# Tuning a minibinder against a bacterial pleckstrin homology domain

A phenylalanine on an accessible β-strand sits at the heart of this site, with a run of three lysines just before it. The target is a pleckstrin homology domain-containing protein from Bacteroidota, possibly just one domain of it, and the binder has 63 residues. All structures here, and all verdicts on whether a swap helps or hurts binding, are computed rather than measured.

Target sequence: MPIDLLTEFSVTEKVINEDGKELFEMFLAKEEPIVLFYRHTRDKVIFTDRKIIAIDIQGLTGKKKEFRMFPYSKITSYSVETAGTFDWDSDLKIWVSGVGVFGVKLGKKIDIKEIGKFLSEKVK

Starting binder: DEEEEAREKMEELMAEAVKSSKGLSEDEAFEAFAKAMGKFLNENIDFYLTLSQEEFIEYFKSA

The predicted pose of the binder on its target:
């Protein structure tokens, strides 16, 4: 039986001034810096020193927030695709132990190499 | 087992947030719940965790 995919995210810009941090700062330990922060519209994918936080905001009132938190210890493997092919394939895939695959489609402005380098340091 | 323990803790904190947030708005109650979950996570417990505000609000309304 194939592992069911997690919600796929799409991000198109890197956040460099911590705009929007208030949405997830309660999930950060006192000494847990944000390392990479990406967004598209209301969706956000954050790489901290300890975990990945993926935020999905849906609904007219914005009350349909869903937070998924993946410690790096729960990531079994990942793949990054440096050459764009077709729109329907996730450029970044992260396999989460016991859960499934987390996929992120990256806009052309996103430097996938920095994500790959960061993950190579955190995921063994 | 560890993931089941985290799930049980989440349910416990959710119930406590409903109890302690009498008279507060749904958003204020969720904020209290999320802060409690953040404190739990800050204890260096490596759990996969999903929090749904929609599910919390439905629970809060039904309690």
């Amino acid at each position: 039986m194939p592992i069911d995919l997690l919600t796929e995210f799409s991000v198109t810009e890197k956040v460099i001034n911590e705009d929007g941090k208030e949405l997830f700062e309660m999930f950060l330990a006192k000494e847990e810096p944000i390392v990479l922060f990406y967004r598209h519209t209301r969706d956000k994918v954050i790489f901290t020193d300890r975990k990945i936080i993926a935020i999905d905001i849906q609904g007219l009132t914005g009350k349909k927030k869903e937070f998924r938190m993946f410690p790096y210890s729960k990531i079994t493997s990942y793949s990054v695709e440096t050459a764009g092919t077709f729109d329907w394939d996730s450029d970044l895939k992260i396999w989460v132990s016991g859960v499934g695959v987390f996929g992120v489609k990256l806009g052309k402005k996103i430097d996938i190499k920095e994500i790959g380098k960061f993950l190579s340091e955190k995921v063994k | 087992d560890e993931e089941e323990e985290a799930r049980e803790k989440m349910e416990e904190l959710m119930a406590e947030a409903v109890k302690s947030s009498k008279g507060l708005s749904e958003d204020e109650a969720f904020e209290a719940f999320a802060k409690a979950m953040g404190k739990f996570l800050n204890e260096n417990i490596d759990f996969y965790l999903t929090l749904s505000q929609e599910e919390f609000i439905e629970y809060f309304k039904s309690a």

The binder pairs a short strand with the target's: its L49, L51 and Q53 make backbone hydrogen bonds to target M69, F67 and K65, respectively. Its second helix lies against target M26, F27 and A29. Each round swaps binder residues in the best design so far, which I call the template.

## Round 1: L49M and L51V

Both leucines sit on the binder's strand, L49 against target M69 and L51 against target F27 and F67. Compared with the starting design, the variant is predicted to bind better, and it becomes the template.

Both backbone bonds survive. V51 still reaches the two phenylalanines, M49 eases off target M69, and binder I45 picks up target R50. Valine's preference for strands may help, though neither swap is tested alone.

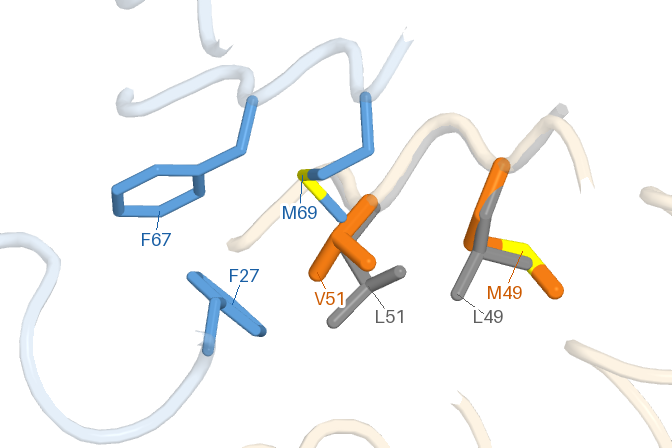
L51V and L49M near target F27, F67 and M69, with old side chains gray, new ones orange and target residues blue. Each close-up shows one of several predicted models, with close polar atoms joined by dashes; a bond that most other predictions lack is treated as absent in the text.

## Round 2: E2D, M37Q and D46N

E2, on the first helix, forms a salt bridge with target K74. M37, on the second, grazes target F27, and loop residue D46 hydrogen-bonds to target S73. The modelled effect on binding is a large loss, so the template stays.

All three contacts persist, and binder L41 adds one with target K51, so the contacts don't explain the drop.

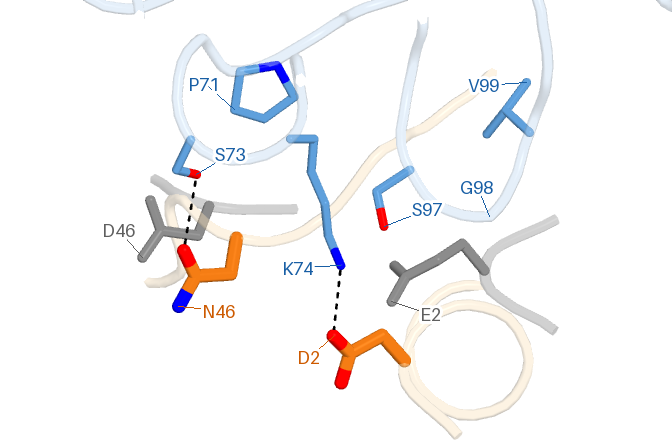
D46N and E2D near target P71, S73 and K74.

## Round 3: L41I and Q53E

L41, on the second helix, rests on target M69. Q53, on the third, lies along target K63 and K65 and hydrogen-bonds to the latter. Predicted affinity stays about the same, and neither swap is kept.

I41 shifts to target F27 and E53 forms a salt bridge with K65, while binder T50 loses target R68. The gains and losses may cancel.

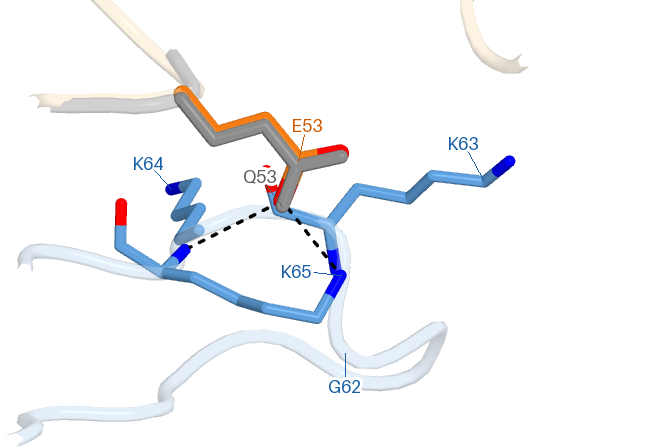
Q53E beside target K63, K64 and K65.

## Round 4: T50I and Q53F

Strand residue T50 touches target E66 and R68, while Q53 has its side-chain bond to target K65. Set against the template, this variant is predicted to bind far worse and is dropped.

I50 keeps the same neighbours, but F53 cannot make that side-chain bond. Binder Y48 also loses its bond to target R68, and V51 its packing with target F67. An aromatic ring is probably a poor substitute for a polar group among these lysines.

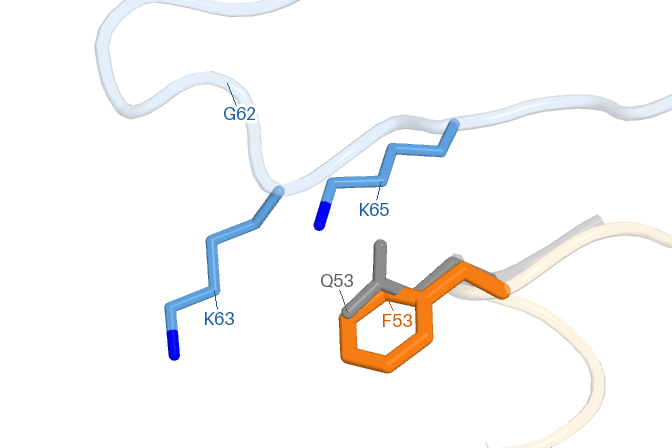
Q53F beside target G62, K63 and K65.

## Round 5: G38A, Y48W and E54R

G38, on the second helix, skims target M26 and F27. Loop residue Y48 lies on target F70 and V99 and hydrogen-bonds to R68, while E54 leans on target K64. Computed binding is sharply reduced, and the template stands.

A38 meets F27, W48 lacks the R68 bond, and R54 only brushes the lysines. Charge repulsion at position 54 is plausible, but the other swaps could contribute.

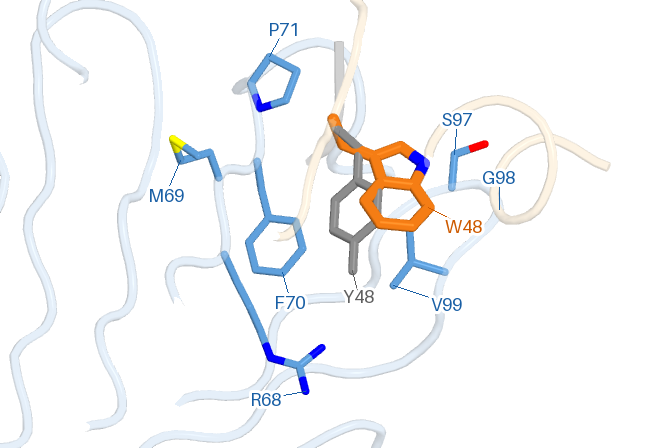
Y48W among target R68, F70 and V99.

## Round 6: L41I and I45P

L41 contacts target M69, and I45, in the loop before the strand, contacts target R50. Predicted affinity goes up, and both swaps enter the template.

I41 again moves to target F27, P45 sits lightly by target P71, and binder T50 loses target R68. Since L41I brought no net gain in round 3, I suspect that proline helps by stiffening the loop, alone or together with I41.

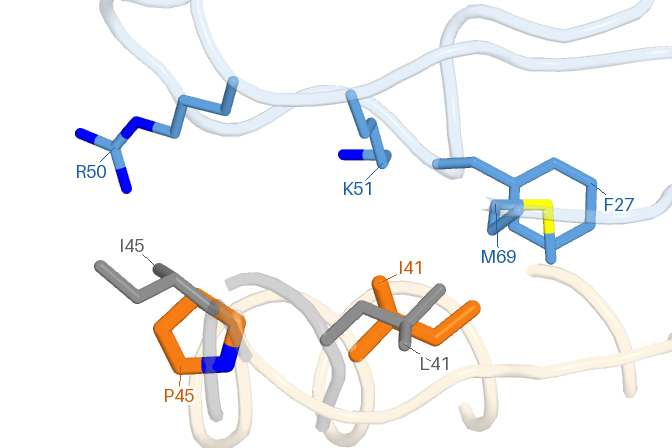
L41I and I45P near target F27, R50 and M69.

## Round 7: D27E and S52Y

D27, on the second helix, forms a salt bridge with target K63, and strand residue S52 hardly reaches target K65 and E66. Weighed against the template, the variant has weaker predicted binding and is set aside.

Y52 hydrogen-bonds to E66, binder T50 trades E66 for target R68, and binder E54 pairs with target K64, but E27 loses the K63 bridge. The new contacts apparently don't repay the rearrangement.

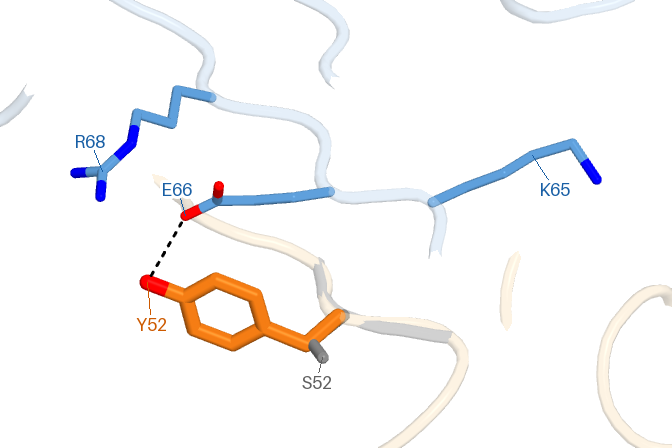
S52Y beside target K65, E66 and R68.

## Round 8: M37F, F47L and Y48Q

M37 has only glancing contact with target F27, as does loop residue F47 with target M69 and P71. Y48 holds target R68, F70 and V99. The expected effect is reduced binding, so nothing carries forward.

Q48 stays on F70 and V99 without bonding to R68, L47 remains marginal, and F37 finds no stable partner. Losing two aromatic rings might loosen the loop, though the swaps can't be separated.

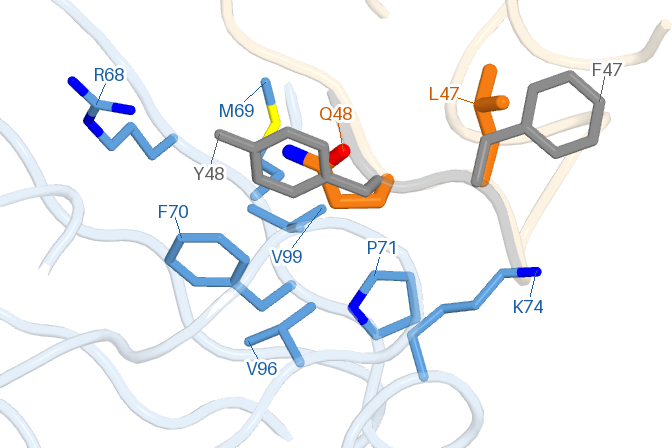
Y48Q and F47L near target R68, F70, P71 and V99.

## Round 9: Y48F and E54Q

Y48 offers a hydroxyl and bonds to target R68, and E54, on the third helix, sits against target K64. Predicted affinity is essentially unchanged, and the template remains.

F48 still covers target F70 and V99 but gives up the R68 bond, and Q54 still touches K64. This suggests that neither that bond nor the negative charge at 54 is essential.

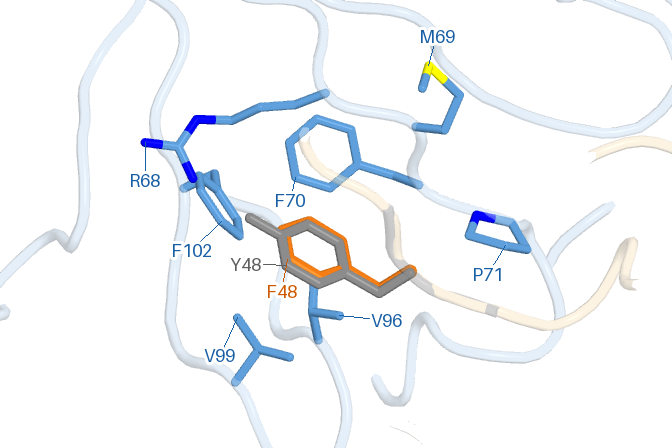
Y48F among target R68, F70 and V99.

## Round 10: E3M and F30Y

In the template, first-helix E3 just reaches target G98 and V99, while second-helix F30 presses on target F67. The variant is predicted to bind worse than the template and is discarded.

M3 settles on V99, but Y30 largely lets go of F67. The added hydroxyl may fit poorly in this hydrophobic contact.

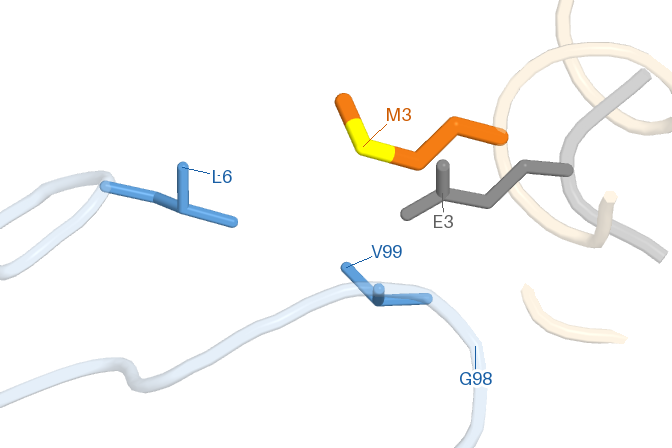
E3M near target L6, G98 and V99, with the old binder overlaid on the new pose.

## Round 11: D27A, K35L and F47I

D27 pairs with target K63. K35, on the same helix, grazes target M26, and F47 skirts target M69 and P71. Modelled binding is comparable to the template's, and the swaps are not adopted.

A27 loses the salt bridge, while L35 and I47 stay peripheral. The bridge therefore looks dispensable, and its loss probably doesn't explain round 7 by itself.

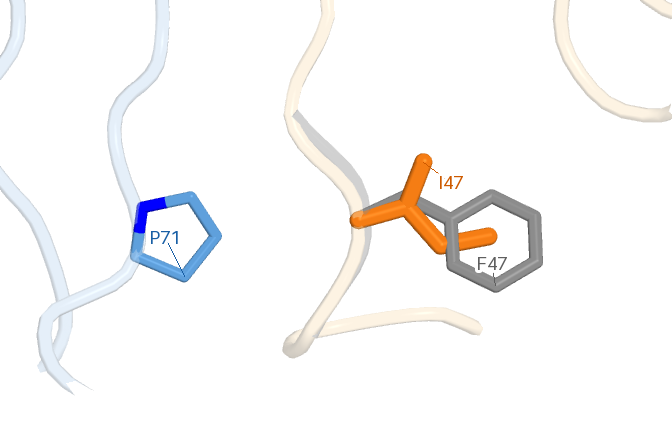
F47I beside target P71.

## Round 12: N42V and D46Y

N42, late in the second helix, hydrogen-bonds to the backbone of target L28 and A29, and D46 bonds to target S73. Predicted affinity holds roughly level, leaving the template as it is.

Those bonds disappear. V42 nestles against L28 and A29, Y46 makes little contact, and binder I41 and Y48 gain target M69 and F102, respectively. New packing may offset the lost polar contacts.

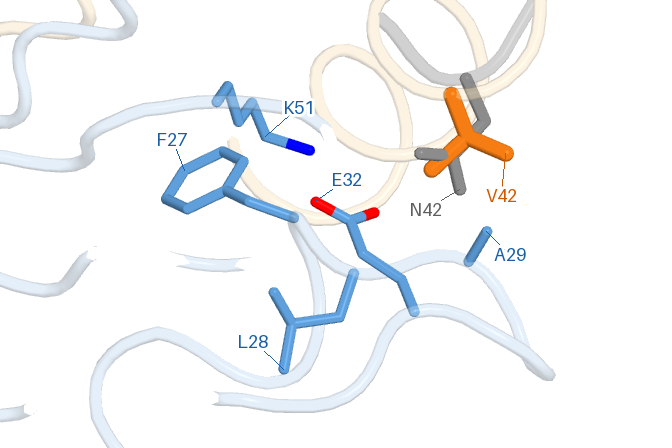
N42V near target F27, L28 and A29.

## Round 13: E2D and Q53L

E2 bridges to target K74, and the Q53 side chain bonds to target K65. Next to the template, the variant's computed binding is far worse, so it is rejected.

D2 loses its partner, L53 keeps the packing and backbone bond but not the side-chain bond, and binder N42 releases the target backbone. The result echoes both round 2 (E2D) and round 4 (a hydrophobic residue at 53), so either swap could be responsible.

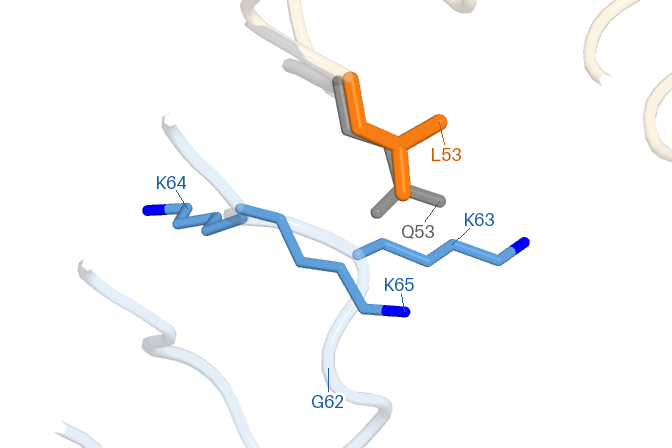
Q53L beside target K63, K64 and K65.

## Round 14: F47V, Q53E and A63Q

F47 lies at the fringe of target M69 and P71, Q53 bonds to target K65, and the binder's terminal A63 has no lasting target contact. The predicted effect is improved binding, and all three swaps join the template.

E53 turns the side-chain bond into a salt bridge, while V47 and Q63 add no contacts. An acid suits these lysines, but Q53E gave no net gain in round 3, so the accompanying swaps may matter too.

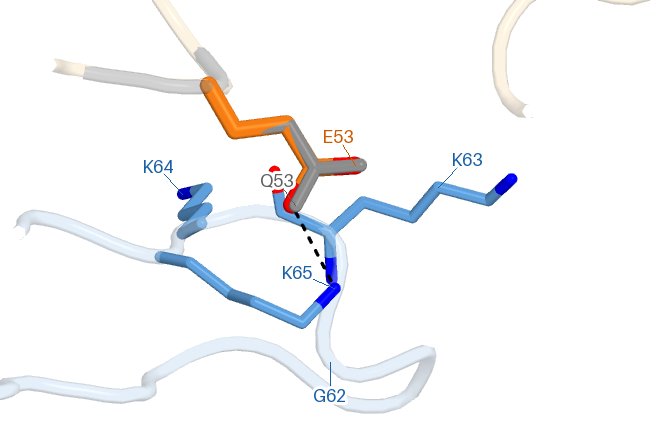
Q53E with target G62, K63, K64 and K65.

## Round 15: N42F, Y48E and E53K

N42 holds the backbone of target L28 and A29, Y48 covers target F70 and V99, and E53 pairs with target K65. Predicted affinity falls steeply, and the template is retained.

The variant can't be placed reliably on the target, so there are no contacts to interpret. A lysine facing lysines, an acid on a hydrophobic patch and extra bulk at 42 are all plausible causes.

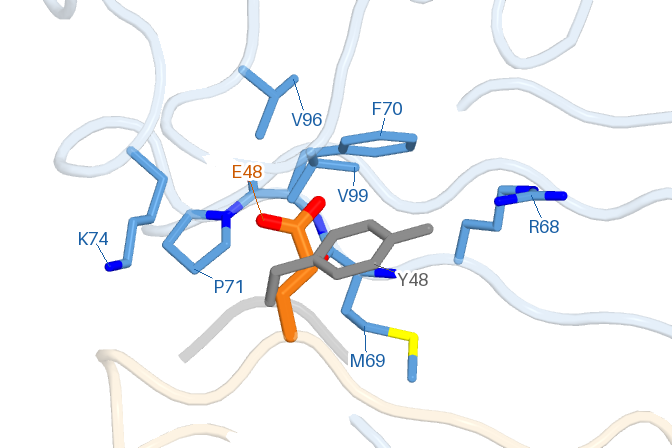
Y48E near target R68, F70 and V99, with the variant overlaid on the earlier design's pose.

## Round 16: A34W and I57Q

A34, on the second helix, sits against target M26, and I57, on the third, brushes target K63. Compared with the template, this variant is expected to bind much more weakly and is dropped.

W34 spreads over target M26, F27 and F67, while Q57 stays marginal. Binder F30 loses F67, N42 loses its bond to target L28, and M49 loses the packing it has with target M69 in the template. Tryptophan likely crowds out its neighbours.

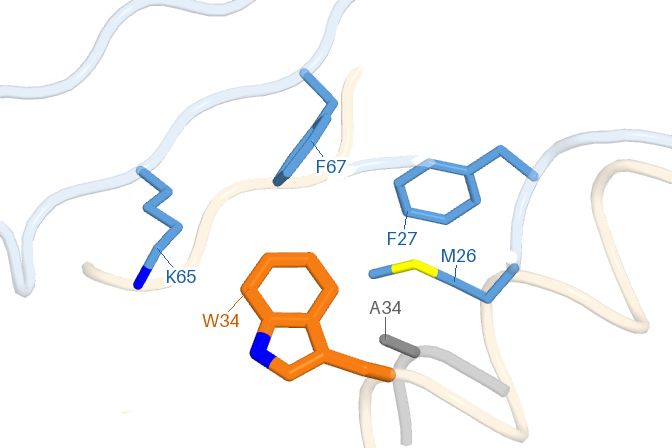
A34W among target M26, F27 and F67.

## Round 17: G38M and Y48D

G38 faces target M26 and F27 with little contact, and Y48 engages target R68, F70 and V99. Modelled binding is greatly reduced, so neither swap stays.

No dependable bound arrangement emerges. This again puts an acid at 48, as in round 15, and a side chain at 38, as in round 5. Either may be poorly tolerated.

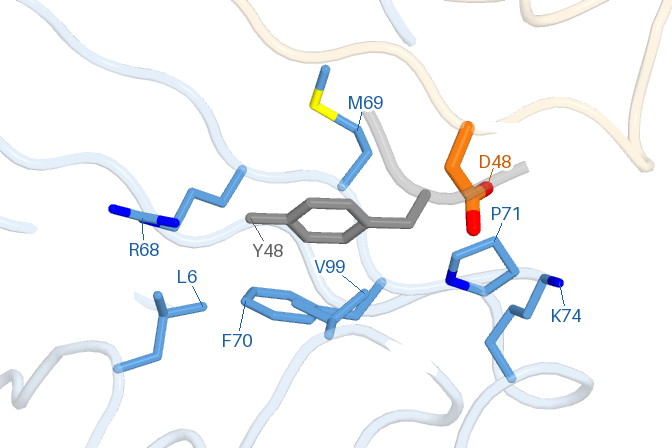
Y48D near target R68, F70 and V99, with the variant superimposed on the earlier design's pose.

## Round 18: D46E and E53H

D46 hydrogen-bonds to target S73, and E53 forms its salt bridge with target K65. Predicted affinity goes down, and the template is unchanged.

E46 keeps the S73 bond. H53 bonds to the backbone of target K63 but loses the bridge, and binder E54 comes off target K64. A poorer fit along the lysines seems the likeliest reason.

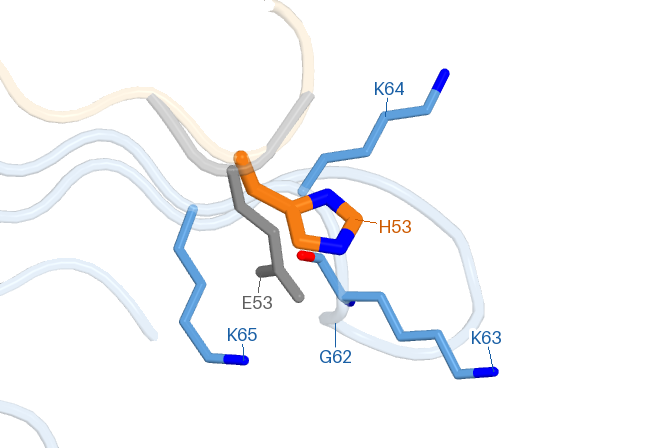
E53H beside target K63, K64 and K65.

## Round 19: Y48N, E53Q and I57V

Y48 contacts target R68, F70 and V99, E53 pairs with target K65, and I57 just reaches target K63. The variant's predicted binding is about equal to the template's, so the template stays.

N48 loses R68 but keeps F70 and V99, adding target K74 and a bond to the backbone of target S97. Q53 gives up the salt bridge and V57 drifts out of contact. The new N48 contacts may compensate, so a ring at 48 does not appear obligatory.

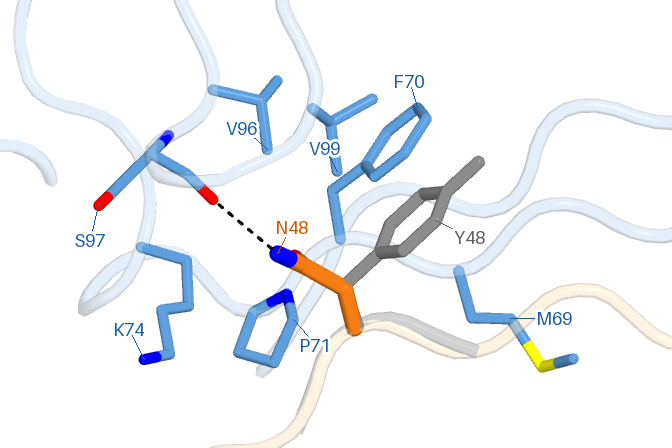
Y48N among target F70, K74, S97 and V99.

## The best design and what the target wants

The best design comes from round 14 and carries L41I, I45P, F47V, L49M, L51V, Q53E and A63Q. It is predicted to bind far better than the start, with a confidently modelled interface.

Final binder: DEEEEAREKMEELMAEAVKSSKGLSEDEAFEAFAKAMGKFINENPDVYMTVSEEEFIEYFKSQ

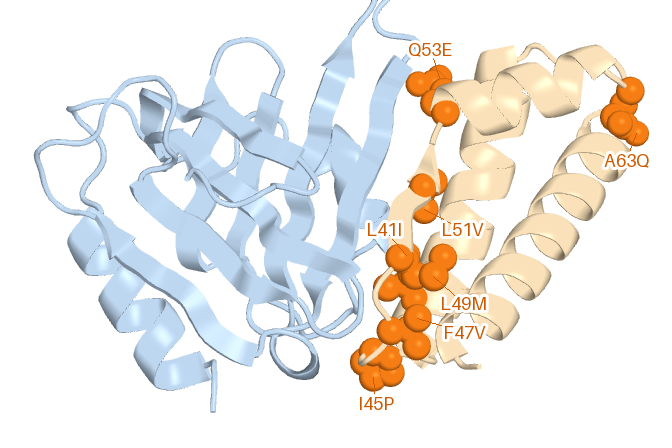
The final complex, with the target pale blue, the binder pale orange and side chains that differ from the start as orange spheres.

The predictions favor a binder that pairs its backbone with target M69, F67 and K65 through positions 49, 51 and 53. Hydrophobic side chains surround that pairing: binder M49 on target M69, V51 among target F27, F67 and M69, F30 on target F67, and I41 on target F27. Positions 34 and 38 seem best kept small, and proline suits the loop at 45.

Along the target's lysines, the predictions favor glutamate or glutamine at binder 53 and 54. Position 48 should cover target F70 and V99, with tyrosine or phenylalanine, or in one combination asparagine. Binder E2, which reaches target K74, looks worth keeping, whereas the polar contacts of binder D27, N42 and D46 appear replaceable.

The warnings all come from combined swaps, so they are inferences. The predictions argue against positive charge at 53 or 54, hydrophobic residues or histidine at 53, acids at 48, tyrosine at 30, and added bulk where the second helix meets target M26 and F27.